Target, a YopX protein domain-containing protein from Candidatus Saccharimonadia: MKMDKRSIKRFRCWLVESKQYVYDIQKICDGKLIKNFAEILNNPEKYVVEQETGAIDLVKNKMYEGDIAKYRNANYQREVFEWQYGVVVFKNCGFELYNPIKDTTESLTDISISFSKIEVVGNIHENHELLEEK

Starting design, a helical minibinder of 94 residues: SLYEKFLKRAKKVVSKKEAEKFARILARAGYFVLNDKIDELSKKEKKKLIKELREVVKRMKKVVKKNPKNPKKQKAAKKIGNIAAAYLVDLREN

Modelled complex:
Amino acid sequence: MKMDKRSIKRFRCWLVESKQYVYDIQKICDGKLIKNFAEILNNPEKYVVEQETGAIDLVKNKMYEGDIAKYRNANYQREVFEWQYGVVVFKNCGFELYNPIKDTTESLTDISISFSKIEVVGNIHENHELLEEK
Amino acid sequence: SLYEKFLKRAKKVVSKKEAEKFARILARAGYFVLNDKIDELSKKEKKKLIKELREVVKRMKKVVKKNPKNPKKQKAAKKIGNIAAAYLVDLREN
């Protein structure tokens, strides 16, 4: 069996003070916002690093840790959709969508196979209200 | 392939023969649903796929009920059932 080459792992960084994202930090950041990768790693309170999951959403955008997605579950017993919001987290050796309202998780692998209707609608830093009951 | 992914999962919960049947159903439905190609199906083809997916759902419900002391098998059957139900709903509503 031929071993496939792994894709390059990609990361983004939320700059806490500037309240903005910098993408592709694995390639090296410019000196105006982030001096180097060592500064990012040594200062996790200033730099929130979020990994690309390898999944894409409905409109073909890449999904990252910290994204908030709108998604649905079908219930095999009732054949109904239930729209909900979840945050992309890394847990149990994998990426999951966590819905804090229902306290549920769904494996991102299972969703990407069976639930094509995932849309990134925000992120945990700017859109936390999407994860709150109203 | 999508067929092989579904076959691997279905073999954990039903016989090889049933697993091959369900994998073909899920792979065909998944092709149209996941690639946004539902409109390429005729009404008759769509109705047939919905019926086949309902058979998968019913069978997975049975696996869950008949294996009360096997949580791994229950979990695997629930995942397959949820996938089949999701495809069924997308086909029905488009």

The site on the target comprised strand residues R72, A74, N75, E79, V80 and F81, helical residues D110, S112, I113 and S114, and loop residues Y76 and F115. It thus mixed aromatic and aliphatic side chains with polar and charged ones. All structures and binding outcomes described here were computed, not measured.

Each variant was made from the incumbent, the best design so far, and compared with it. Swaps always refer to the binder, and target residues are identified as such. The starting design could not be placed on the target with confidence.

The first variant combined G81V and Y87W in helix 4, and predicted affinity decreased. Neither it nor the starting design had a reliable pose, so contacts could not explain the loss. Both swaps added bulk, and the β-branched valine is a mediocre helix former, but their effects could not be separated.

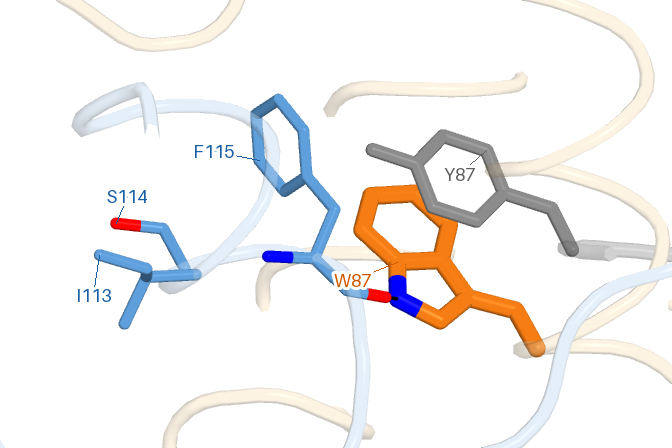
Y87W near target I113, S114 and F115, with the old side chain in gray, the new one in orange and target residues in blue. The close-ups each come from a single predicted structure, whose polar contacts are dashed; the discussion ignores those that don't recur across predictions.

R54V, in helix 3, left predicted affinity about the same. Trading a long, positive side chain for a short, nonpolar one did not settle how the binder sat on the target, and the starting design remained the incumbent.

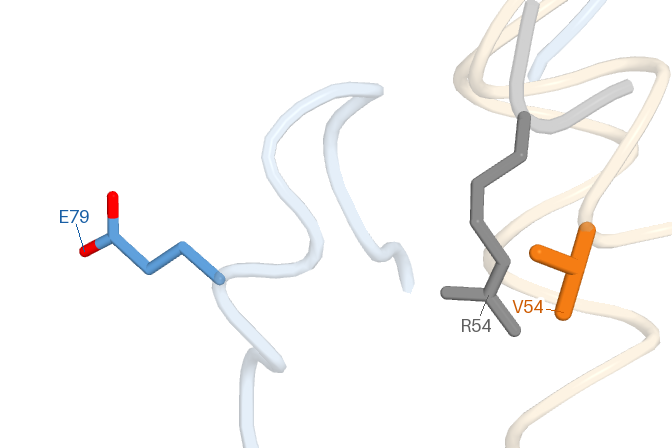
R54V with target E79.

Pairing R92H with E93I, at the end of helix 4, decreased predicted affinity. Two charged residues that are comfortable in helices gave way to an imidazole ring and a branched hydrocarbon. With no dependable interface before or after, the cause stayed unknown.

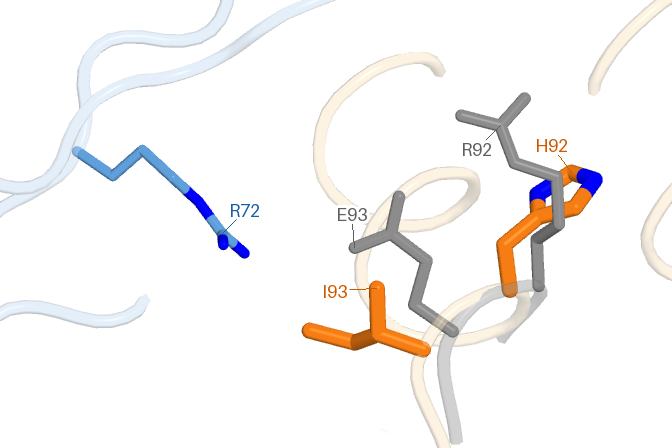
R92H and E93I near target R72, with the old binder laid onto the new pose.

With G81E alone, predicted affinity decreased. The swap put a long, negative side chain where helix 4 had carried none. Its size or its charge may have been unwelcome, though the binder's placement was too uncertain to show either.

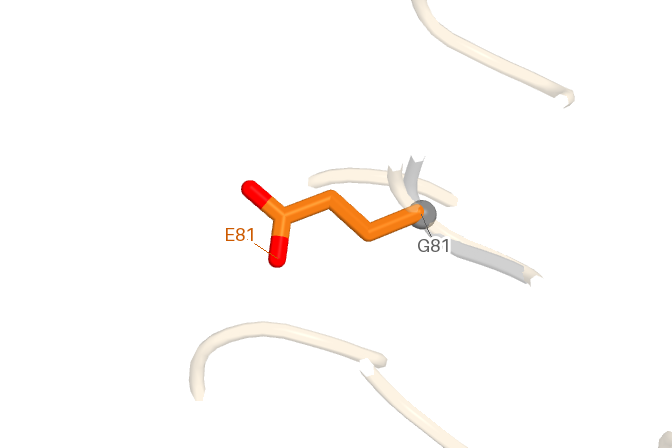
G81E, with no target residue close enough to be drawn.

L34D in helix 2 made little difference to predicted affinity. Leucine to aspartate is a drastic chemical change, but neither design docked convincingly, so there may have been little binding to lose.

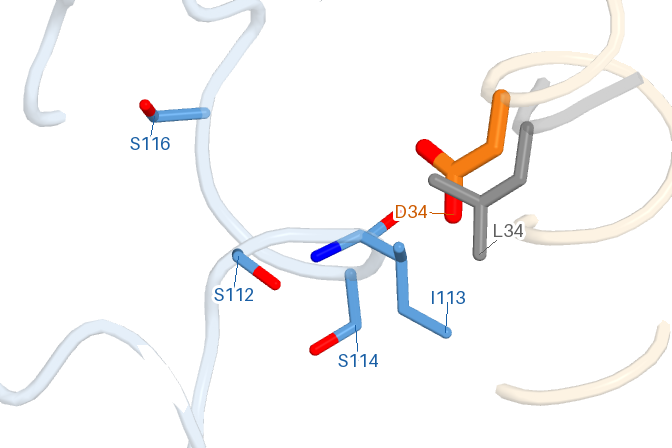
L34D alongside target S112, I113, S114 and S116.

The next variant carried V89W in helix 4, and predicted affinity held roughly steady. The large indole ring offered much more nonpolar surface than valine, yet that did not give the binder a defined position on the target.

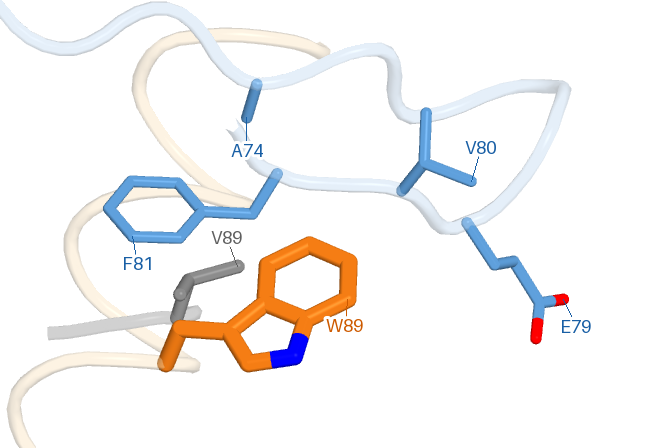
V89W with target A74, E79, V80 and F81.

After L88K, also in helix 4, predicted affinity was essentially unchanged. Lysine added a positive charge in place of a hydrophobic side chain, but the pose stayed unresolved and no partner could be assigned to it. None of the swaps up to this point was kept.

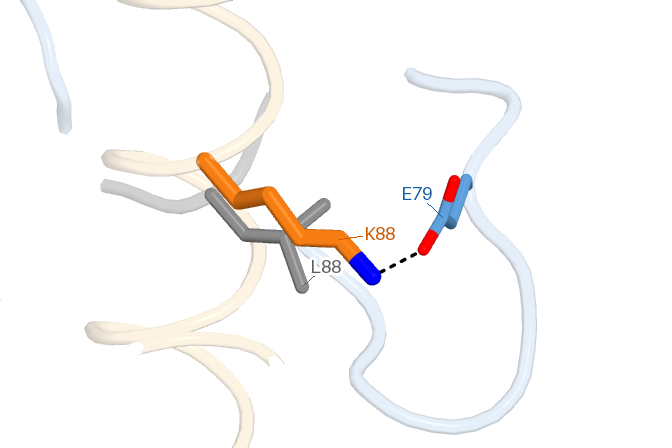
L88K with target E79.

G81A, in helix 4, produced a large increase in predicted affinity and became the incumbent. The binder now adopted a confident pose, in which the new methyl group rested against target Y76. Alanine also favors a helix much more than glycine does, so it probably both steadied helix 4 and supplied a snug contact. The earlier losses with glutamate and valine were consistent with a position suited to a small side chain, although valine had only been tried together with Y87W.

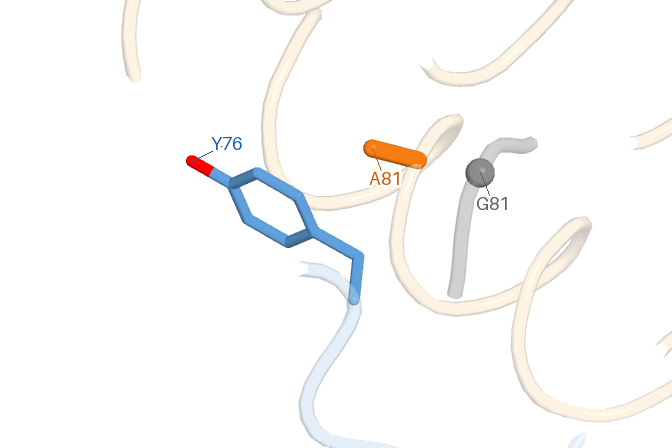
G81A beside target Y76.

On this new background, I83Q in helix 4 sharply decreased predicted affinity. Isoleucine had only grazed target I113 and S114, yet with glutamine the defined pose was lost. Such light contacts did not account for so large a drop. The isoleucine may have supported the binder's own hydrophobic packing, a job for which a polar amide is poorly suited.

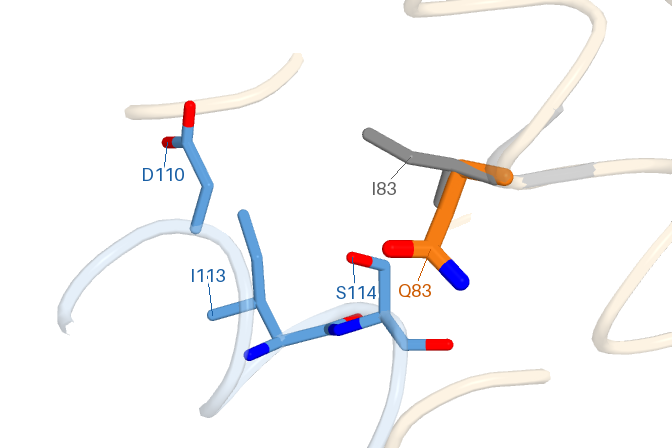
I83Q near target D110, I113 and S114, with the variant laid onto the earlier design's pose.

D90A, further along helix 4, increased predicted affinity and was carried forward. Aspartate had formed a salt bridge with target R72 and lain against target F81, whereas alanine gave up both contacts and met target F115. A carboxylate is costly to strip of water beside aromatic rings, and that cost plausibly outweighed the benefit of the salt bridge. Alanine's greater preference for helices may have helped as well.

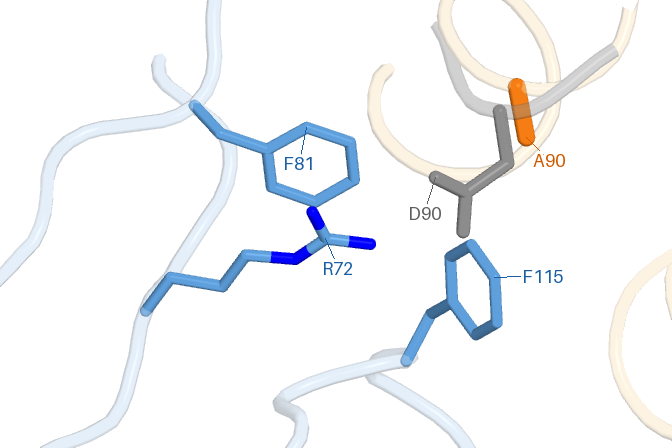
D90A among target R72, F81 and F115.

When A85M and A90V were made together in helix 4, predicted affinity increased, and this variant took over as the incumbent. Binder A85 had touched only target Y76, while the longer, flexible methionine also reached target A74 and E79. Valine at position 90 kept the contact with target F115 and added target F81. Elsewhere, binder L88 and V89 lost their packing against target E79. Fuller coverage of the aromatic patch seems to have more than repaid that loss, but neither swap could be credited alone.

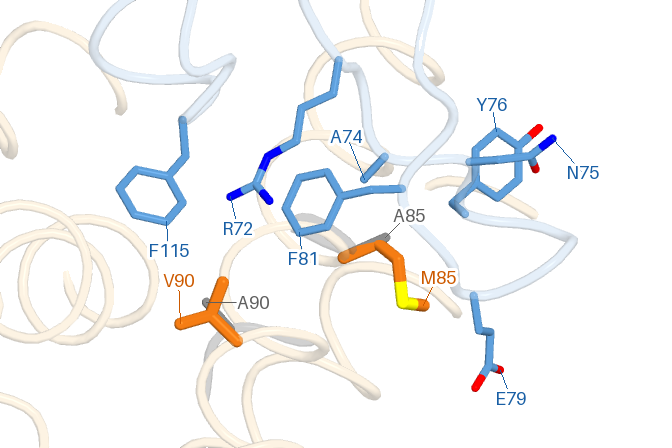
A85M and A90V with target R72, A74, N75, Y76, E79, F81 and F115.

K5L in helix 1, combined with V57I in helix 3, brought no clear change in predicted affinity and was not kept. Lysine had made no lasting contact with the target, and leucine merely brushed target T109 and I113. Isoleucine at position 57 leaned on target Y76 just as valine had, so the extra hydrocarbon apparently added little.

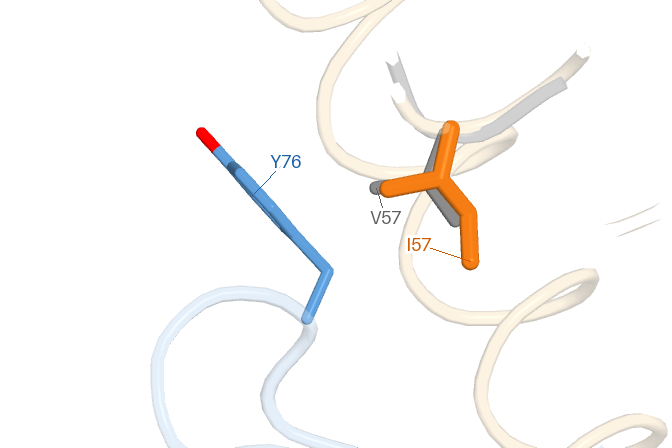
V57I beside target Y76.

A86L, in helix 4, caused a steep decrease in predicted affinity. Alanine had sat against target F81, and with leucine the binder could no longer be placed reliably. Both residues are nonpolar and favor helices, which pointed to size as the problem: the gap between the helix and the ring probably had room for little more than a methyl group.

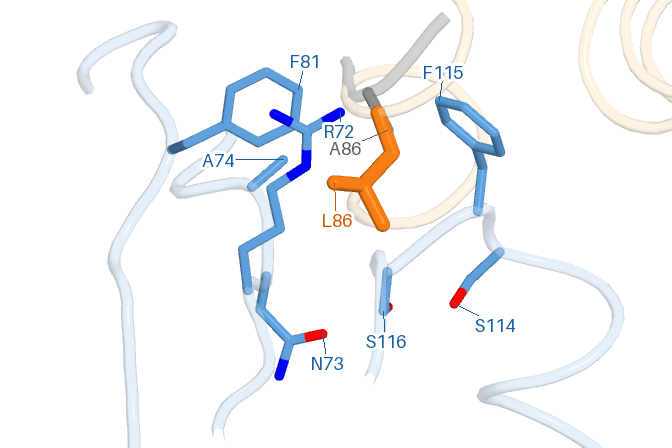
A86L surrounded by target R72, N73, A74, F81, S114, F115 and S116.

With R54P in helix 3 and N82T in helix 4, predicted affinity decreased greatly. In the incumbent, R54 formed a salt bridge with target E79, while N82 packed against target A74 and hydrogen-bonded to the backbone of target Y76. The variant had no trustworthy pose. Proline tends to break helices, and threonine may be too short to stand in for the asparagine amide, so either swap or both could have been responsible.

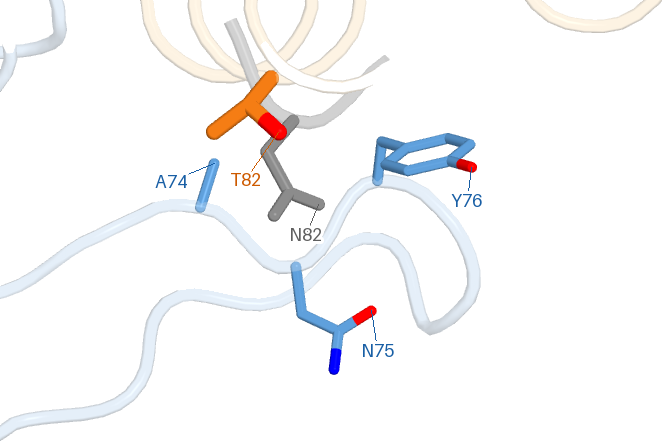
N82T near target A74, N75 and Y76.

The charge reversal K48E, in helix 3, decreased predicted affinity. Neither lysine nor glutamate made steady contact with the target, so the contacts offered no explanation. A less favorable overall charge near the site's acidic residues was one possibility, and a change within the binder was another.

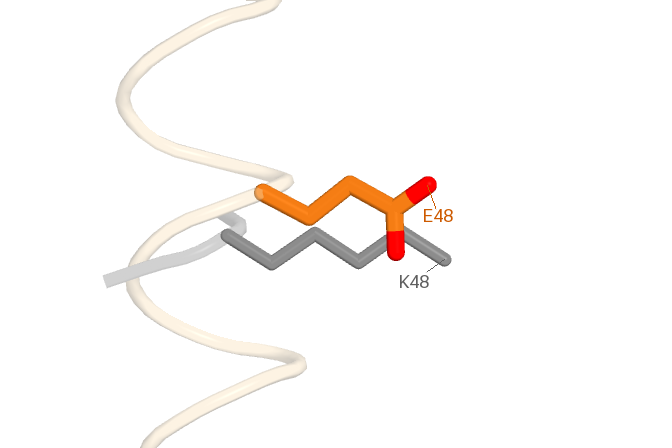
K48E, with no target residue near enough to be drawn.

N82V and V89T, both in helix 4, together gave a large decrease in predicted affinity. The pose became uncertain, where N82 had previously engaged target A74 and the Y76 backbone, and V89 had rested on target F81. Valine has no side-chain group for a hydrogen bond, and threonine brings a hydroxyl to what had been a nonpolar contact. Both variants that replaced N82 fared very badly, which suggested that it mattered, but each carried a second swap.

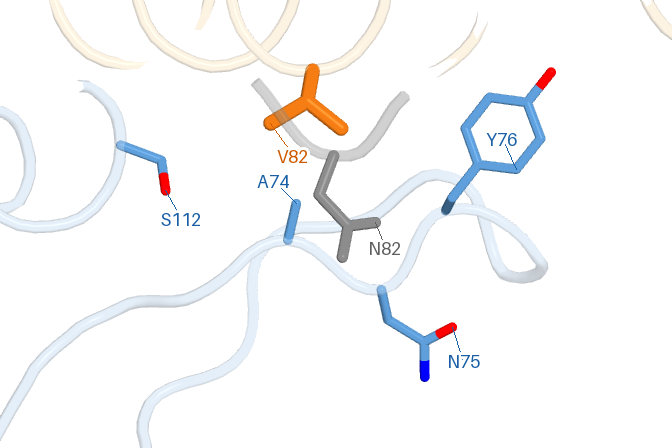
N82V with target A74, N75, Y76 and S112.

K8R in helix 1 left predicted affinity about where it was. The swap preserved the positive charge, and neither side chain engaged the target consistently, so the incumbent stayed.

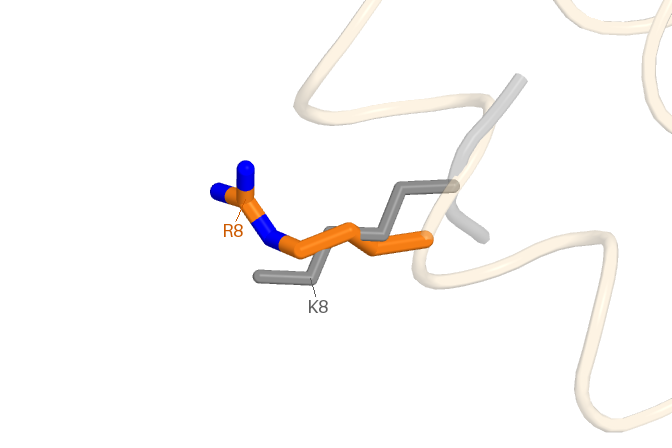
K8R, with no target residue within drawing range.

The best design overall carried G81A, A85M and D90V, the last reached by way of alanine. Its predicted affinity was far higher than that of the starting design, and its interface was modelled with confidence.

Its sequence: SLYEKFLKRAKKVVSKKEAEKFARILARAGYFVLNDKIDELSKKEKKKLIKELREVVKRMKKVVKKNPKNPKKQKAAKKIANIAMAYLVVLREN

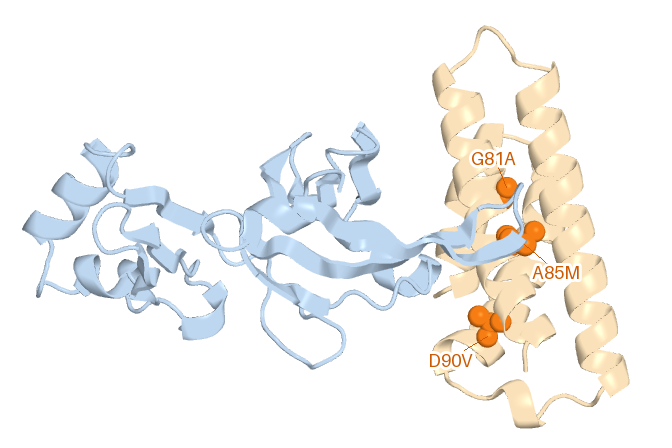
The whole final complex, with the target in pale blue, the binder in pale orange and the side chains that differ from the start as orange spheres.

The predictions favored a binder that laid a mostly nonpolar face of helix 4 across target Y76, F81 and F115. Alanine suited binder position 81, against target Y76, and position 86, against target F81. Larger hydrophobic side chains fitted nearby: M85 spanned target A74, Y76 and E79, V89 met target F81, and V90 bridged target F81 and F115. Binder I83 lay against target I113. Polar contacts from the same helix completed the face, with N82 hydrogen-bonding to the target backbone at Y76, Y87 to that at I113, and R92 holding target E79 by both a backbone hydrogen bond and a salt bridge.

The other helices framed this core, though their contributions were not isolated in a confident pose. Binder V57 and K61 joined K78 of helix 4 around target Y76, V33 and L34 covered target F115, and F6 met target I113. Binder R9 and R54 formed salt bridges with target D110 and E79, respectively.

The predictions disfavored glycine or glutamate at binder position 81, leucine's bulk at 86, glutamine at 83 and glutamate at 48, as well as aspartate at 90 despite its salt bridge. On the weaker evidence of paired swaps, they also argued against replacing N82, putting proline in helix 3, making position 89 polar, or combining G81V with Y87W or R92H with E93I.